Scientist: The target is heat shock protein HspQ from Nitrobacteraceae: MSKTSFAKFGIGQVIRHRVYEFRGVVFDVDPEFADCSGTHDAILVELRSRRDQPFYYLFAENDQNPYIAYVSEQNLMPDPTDEPVSHPQLDHLFARDENGGYRWRNVMIN

The starting minibinder is: QRSEEEAFRELQEIAAKALLQKAQRLARRYRESGDPAERRRLILLIELFLFNVDNYGIELSEEEREAFREVRRIAYRRR

In silico complex, binder last:
């Protein structure tokens, strides 16, 4: 029986990291950790992340350099602010909706 | 705890490797389907992978480099 649970967060949702407190926008989800070769075990142990939970790909903002993050569901929470996320890839690929989230621009969907 | 800079670098390395694995899975699907929407998404994953690798100087293993070359070959194939 698969241990994969339903993902709590969806594409375009603005979220915040519980430990490092950065914000990001979800653009993809894995049902469990992507273990492709020699993943850094130290950070997973430090963050106490289980592999059998959803992991999210984020357009993550940073004052110095915007980046892509890959974060376990247990380390994420909804962002309570109503502020846009600043990321160059986000502005190109997503449009902000009226609820403060994001959705793929039509060119990406079809 | 480790420094904030070290933690961010490790997060970028993990993200790059996860992007590569997802691109490999999507490349396999696109190879069989020929679906233009899957190709567009595959090209996006390739671009995001390179964005992380280039911005943070991520060193790839030989195996990872080979996997990425194959992903690109599939994405830009001609009929």
């Amino acid at each position: 029986m698969s241990k994969t649970s339903f993902a709590k967060f969806g594409i375009g949702q603005v979220i915040r990291h519980r430990v490092y407190e950065f914000r990001g926008v979800v653009f993809d989800v894995d049902p469990e950790f992507a273990d492709c070769s020699g993943t850094h075990d130290a950070i997973l142990v430090e963050l106490r992340s289980r592999r059998d939970q959803p992991f999210y790909y984020l357009f993550a903002e940073n004052d110095q350099n915007p980046y892509i993050a890959y974060v376990s569901e247990q380390n994420l929470m909804p962002d309570p602010t109503d502020e846009p996320v600043s990321h160059p890839q986000l502005d190109h690929l997503f449009a902000r909706d009226e609820n403060g989230g994001y959705r793929w621009r039509n060119v990406m969907i079809n | 705890q480790r420094s904030e800079e070290e933690a961010f670098r490790e997060l970028q390395e993990i993200a790059a490797k996860a992007l590569l694995q997802k691109a490999q899975r999507l490349a396999r699907r696109y190879r069989e389907s020929g679906d233009p929407a899957e190709r567009r998404r595959l090209i996006l994953l390739i671009e995001l992978f390179l964005f992380n690798v280039d911005n943070y100087g991520i060193e790839l293993s030989e195996e990872e480099r080979e996997a990425f070359r194959e992903v690109r070959r599939i994405a830009y194939r001609r009929r």

Colleague: All structures and binding effects here are computed predictions and should not be taken as measurements.

Scientist: L19, in the binder's first helix, rests against the target's F27 and Y57. Would L19K be expected to raise or lower binding?

Colleague: Lower it, most likely. Lysine keeps Y57 and forms a salt bridge with the target's D28, but loses F27, and the binder shifts. This aromatic patch probably prefers a hydrophobic partner.

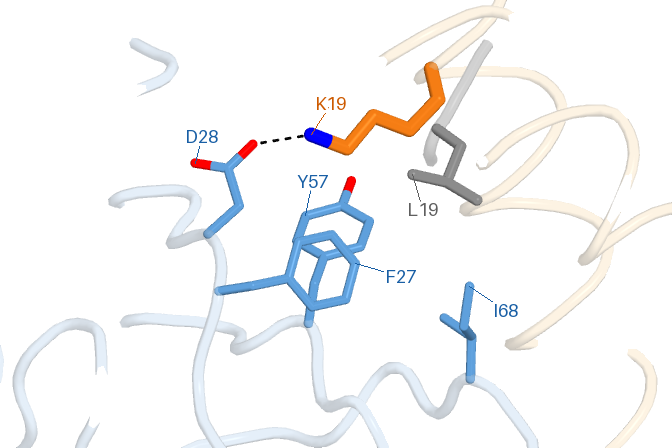
L19K beside target F27, D28, Y57 and I68, with the old side chain gray, the new one orange and target residues blue. Only one of the repeated predictions is pictured each time, with dashes for its possible hydrogen bonds; some don't hold up in repeat predictions, and the text doesn't count them.

Scientist: The binder's A15 lies against the target strand at I68, A69 and Y70. How would you classify predicted binding with A15F?

Colleague: Greatly decreased. No reliable binding arrangement emerges. The helix sits close to the strand here, probably leaving no room for a ring.

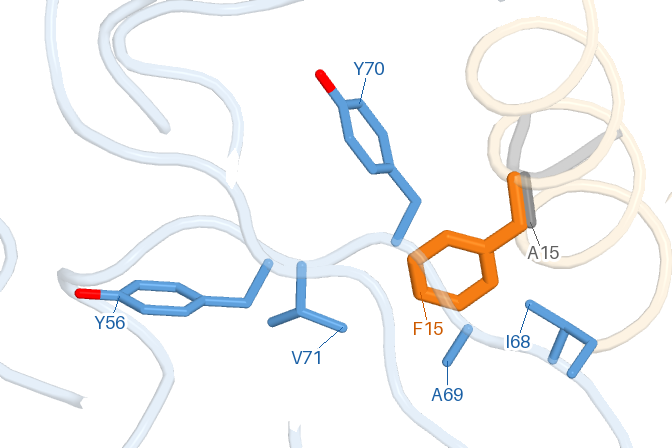
A15F laid onto the earlier design's pose, near target I68, A69 and Y70.

Scientist: The binder's E13 touches and hydrogen-bonds to H40 in a target loop. Does E13Q reduce predicted affinity?

Colleague: No, it leaves it about as is. Glutamine only brushes H40, so that hydrogen bond seems dispensable.

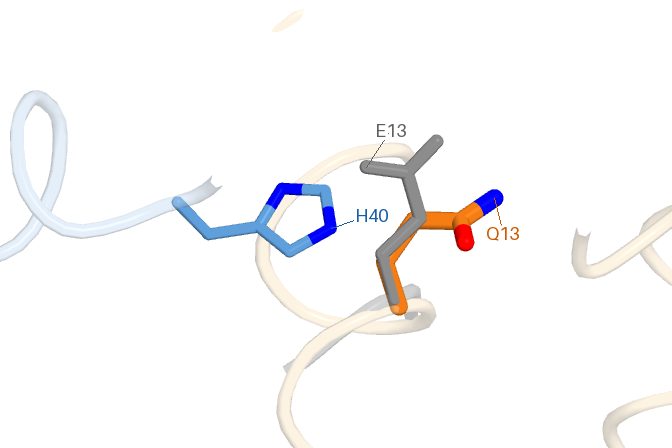
E13Q beside target H40.

Scientist: The binder's K17 grazes the target's C36 and S37. Hypothetically, would K17F make binding worse or better?

Colleague: Neither, by the prediction. The ring settles against the target's D35 and H40, but binder L11 loses touch with target Y20 and I43. Gains and losses may cancel.

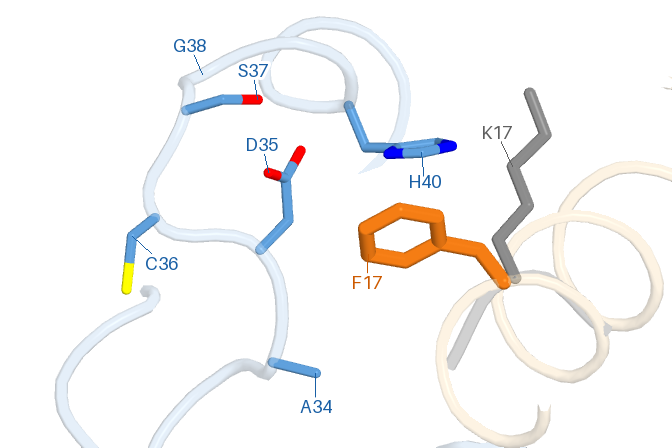
K17F near target D35, C36, S37 and H40.

Scientist: Assess K17I/Q21Y/E64L. Besides K17's light touch, binder Q21 meets target A34 and C36 and hydrogen-bonds to D35's backbone. E64, in the binder's third helix, has no lasting contact.

Colleague: Predicted affinity probably holds. Isoleucine meets the target's C36, tyrosine lies against D35 and C36, and L64 stays clear. Extra hydrophobic surface along this loop seems to buy little.

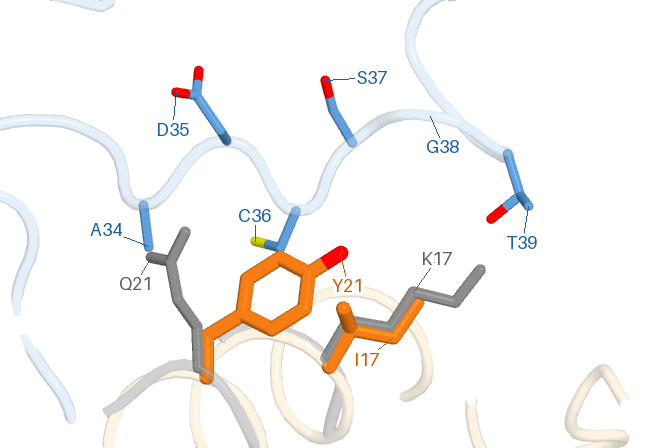
Q21Y and K17I near target A34, D35 and C36.

Scientist: The binder's A7 touches target Y20, and Q21 still holds that loop. Relative to the running best, would A7T/Q21S be expected to raise or lower binding?

Colleague: Raise it, most likely, making this the running best. Threonine keeps Y20, while serine only skims A34 and D35. Binder K22 and R25 gain hydrogen bonds to the target's V29 backbone and Y57, respectively. The helix may seat better, though neither mutation can be credited alone.

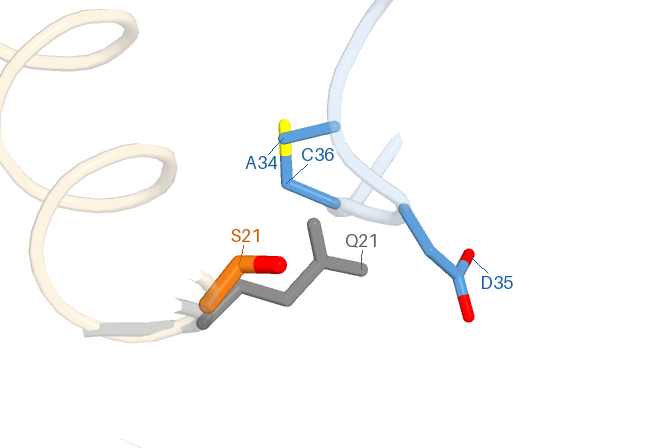
Q21S near target A34, D35 and C36.

Scientist: Besides that backbone bond, K22 lies against target D28 and Y57 and forms salt bridges with D28 and D30. How would you classify K22H?

Colleague: Predicted binding is decreased. Histidine still touches D28 and Y57 and hydrogen-bonds to D28, but both salt bridges and the V29 bond disappear. Shorter and mostly neutral, it probably cannot serve this acidic strand as lysine does.

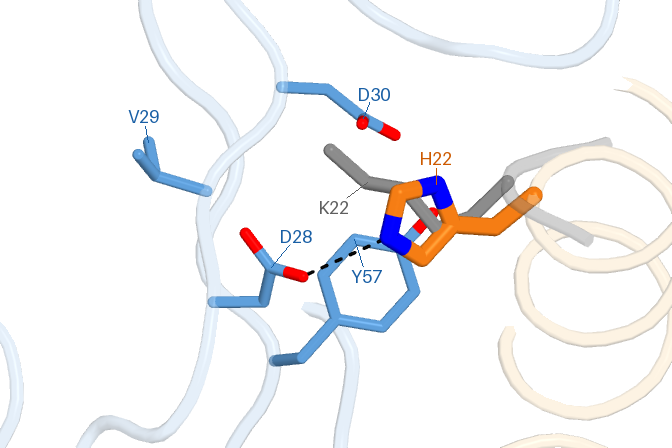
K22H beside target D28, V29, D30 and Y57.

Scientist: N55, in the binder's second helix, has no persistent target contact. Does N55K reduce predicted affinity?

Colleague: No, it raises it, and N55K joins the running best. Lysine hydrogen-bonds to the target's N65 and P66 backbone, probably because it is long enough to reach that loop. Binder E10 and Q12 also gain hydrogen bonds, to target H40 and the I68 backbone, respectively.

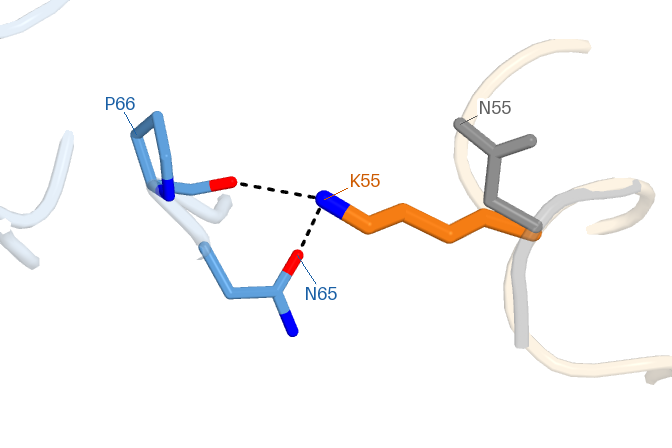
N55K beside target N65 and P66.

Scientist: Along with that bond, E10 leans on target H40 and I43. Would E10M make the binder worse or better?

Colleague: Neither, in the prediction. Methionine keeps both contacts without the hydrogen bond, and binder E13 now bonds to H40, perhaps compensating.

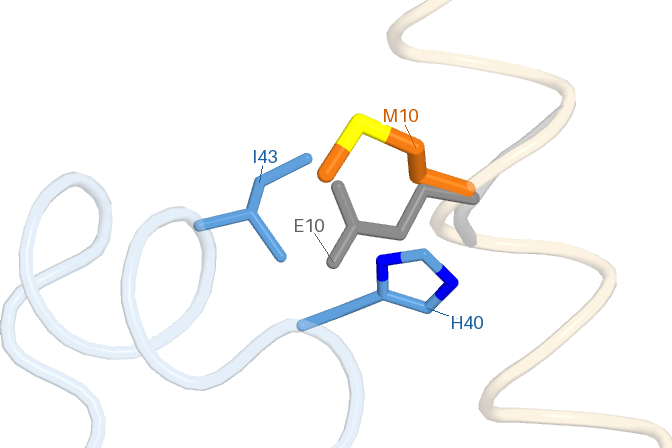
E10M beside target H40 and I43.

Scientist: R2, at the binder's N-terminal end, forms a salt bridge with target E46. Is R2L likely to gain or lose affinity?

Colleague: Likely neither; predicted affinity holds, although leucine makes no lasting contact. A salt bridge from a loose end probably contributes little.

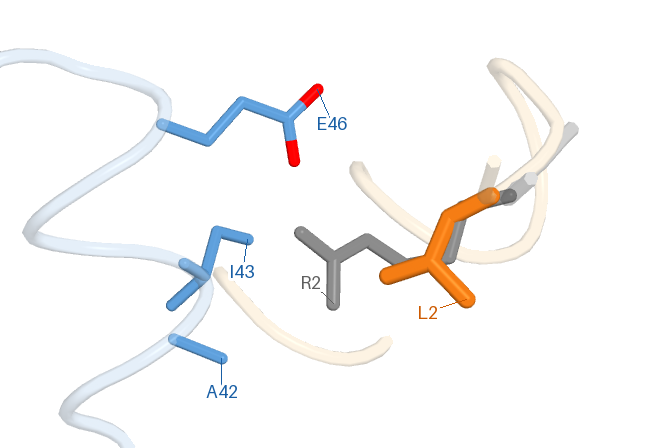
R2L near target A42, I43 and E46.

Scientist: R41, in the binder's second helix, now only brushes target W104 and M108. Would R41Y be expected to raise or lower binding?

Colleague: Neither; it would likely leave binding unchanged. Tyrosine lies against the target's W104 and D28 and hydrogen-bonds to D28. A positive charge seems optional here.

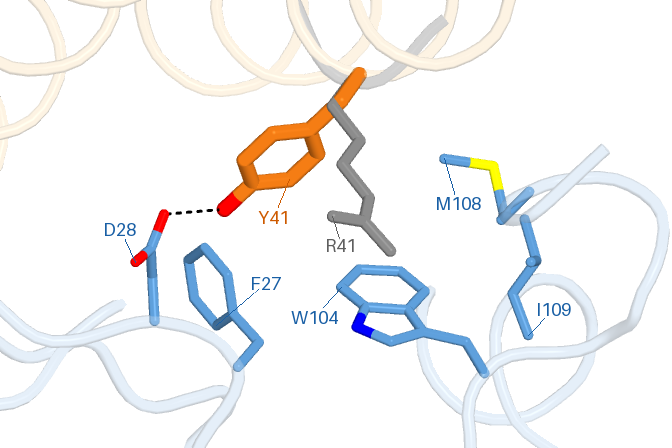
R41Y near target D28, W104 and M108.

Scientist: How would you classify L19V/K22N/A37W? Binder L19 covers target F27 and Y57, K22 pairs with D28 and D30, and A37 grazes M108 and I109.

Colleague: Predicted binding is decreased. Valine loses F27, and asparagine hydrogen-bonds to D28 without either salt bridge, though both keep Y57. Tryptophan reaches the target's W104. The losses echo L19K and K22H, but the blame cannot be divided among the three.

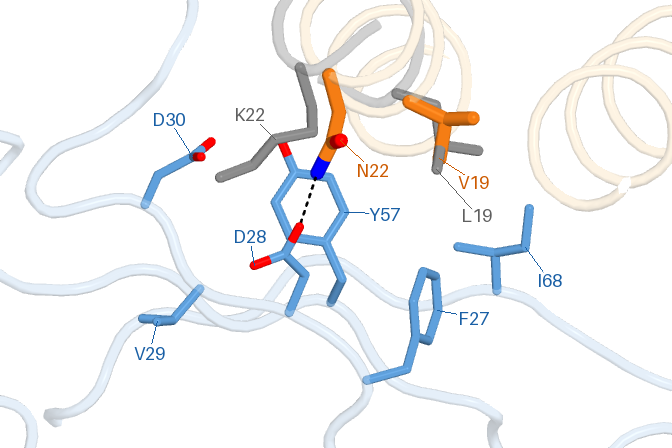
K22N and L19V near target F27, D28, D30 and Y57.

Scientist: F8, in the binder's first helix, rests on target Y67. Does F8L reduce predicted affinity?

Colleague: Yes, it reduces it. Leucine loses Y67 and only skims the target's N62, while binder Q12 loses its bond to the I68 backbone. The larger, flat ring probably suits the tyrosine better.

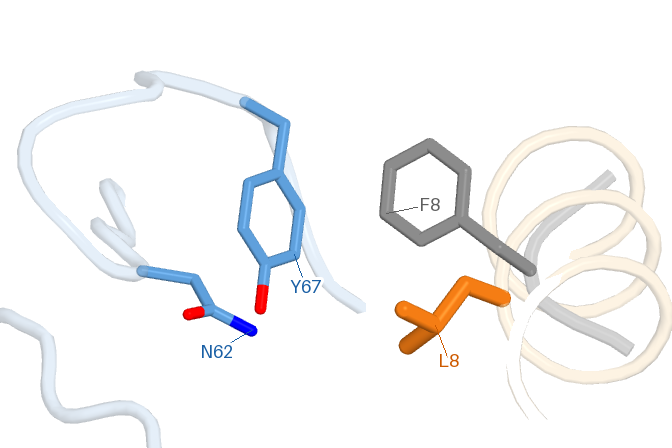
F8L near target N62 and Y67.

Scientist: Binder R2 pairs with target E46, and K55 bonds to N65 and P66. Hypothetically, would R2K/K55D make binding worse or better?

Colleague: Worse, as modelled. K2 keeps the salt bridge, but D55 loses its hold on the loop. Since R2L is tolerated, K55D is the likelier cause: aspartate is short and cannot donate a hydrogen bond to a backbone carbonyl.

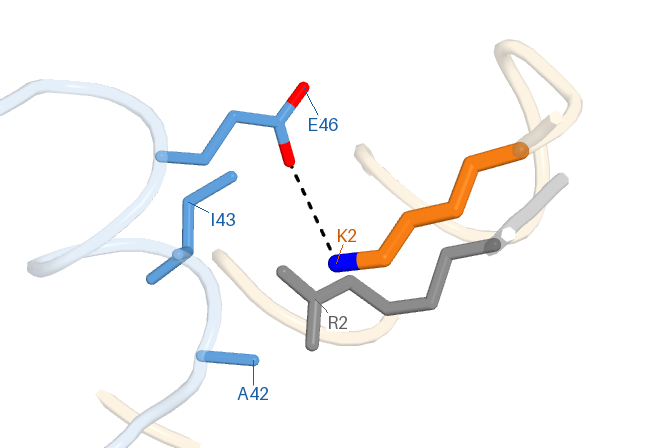
R2K near target A42, I43 and E46.

Scientist: Return to binder R41 and its light contact with target W104 and M108. Is R41D likely to gain or lose affinity?

Colleague: It is predicted to lose a great deal. Aspartate finds no stable partner, and binder Q12, R40 and K55 each lose a contact. Arginine in the starting design and tyrosine in R41Y both reach the target's D28, so repulsion between acids is a plausible reason.

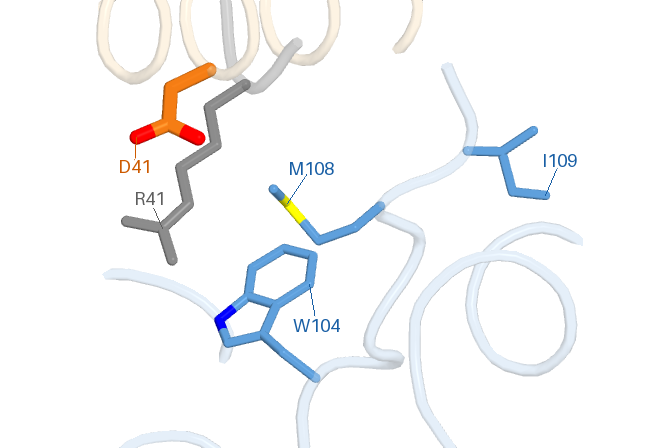
R41D near target W104, M108 and I109.

Scientist: Binder A15 now just grazes target I68 and Y70, while S33 and F51 have no lasting contacts. Would A15V/S33T/F51E be expected to raise or lower binding?

Colleague: Raise it, most likely, and all three enter the running best. Valine nestles against the target's I68 and A69, E51 brushes Q89, and T33 stays clear. Binder I14 also gains target Y70. Valine may fill a space too tight for phenylalanine, but no variant isolates its effect.

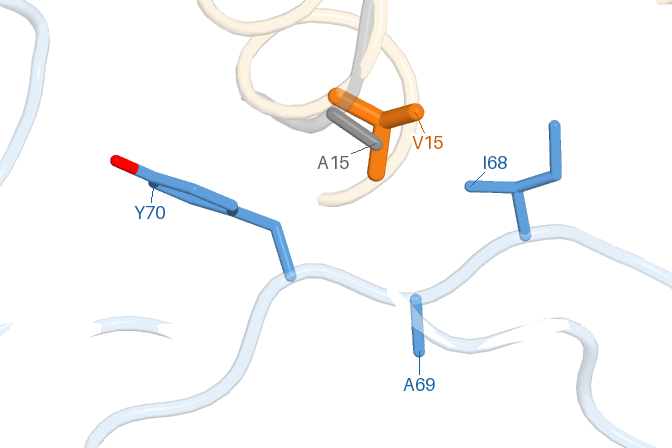
A15V beside target I68, A69 and Y70.

Scientist: R25, in the binder's first helix, forms a salt bridge with target D30. How would you classify R25L?

Colleague: Predicted binding is essentially unchanged, so R25 stays. Leucine makes no lasting contact, but binder K22 also pairs with D30, which may make the arginine redundant.

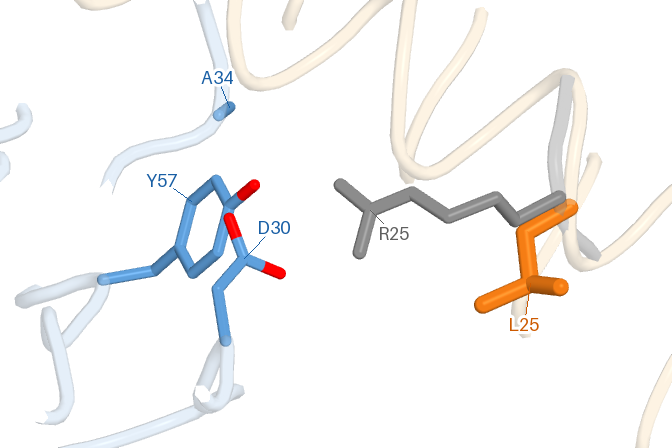
R25L near target D30, A34 and Y57.

Scientist: Which design is best overall?

Colleague: The one carrying A7T/A15V/Q21S/S33T/F51E/N55K, predicted to bind far better than the start: QRSEEETFRELQEIVAKALLSKAQRLARRYRETGDPAERRRLILLIELFLENVDKYGIELSEEEREAFREVRRIAYRRR

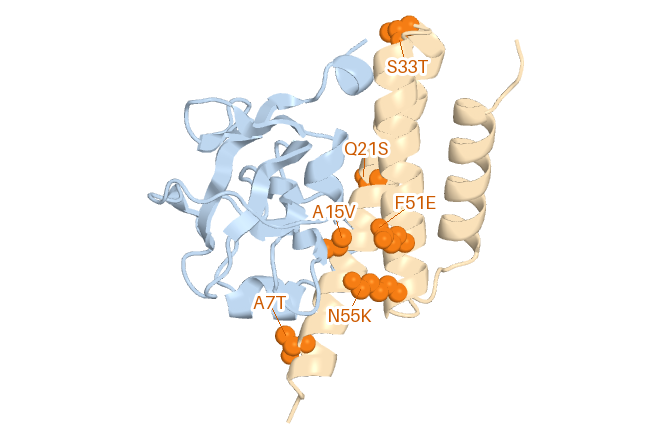
The final complex, with the target pale blue, the binder pale orange and side chains that differ from the start as orange spheres.

Scientist: What does this target want from a binder?

Colleague: The predictions favor hydrophobic side chains sized to their sites along the first helix: an aromatic at binder position 8 against target Y67, a small residue such as valine at 15 against I68 and A69, and leucine at 19 by Y57. In the second helix, binder L44 covers target L93 and W104, and L48 covers F27, F59 and I68, though neither is varied.

They also favor two lysines: binder K22 for the target's D28 and D30, and K55 for the N65 and P66 loop. Binder positions 2, 10, 13, 17 and 25 look more forgiving. They argue against a bulky ring at 15, lysine at 19, leucine at 8, shorter replacements for K22 or K55, and especially aspartate at 41, near the target's D28.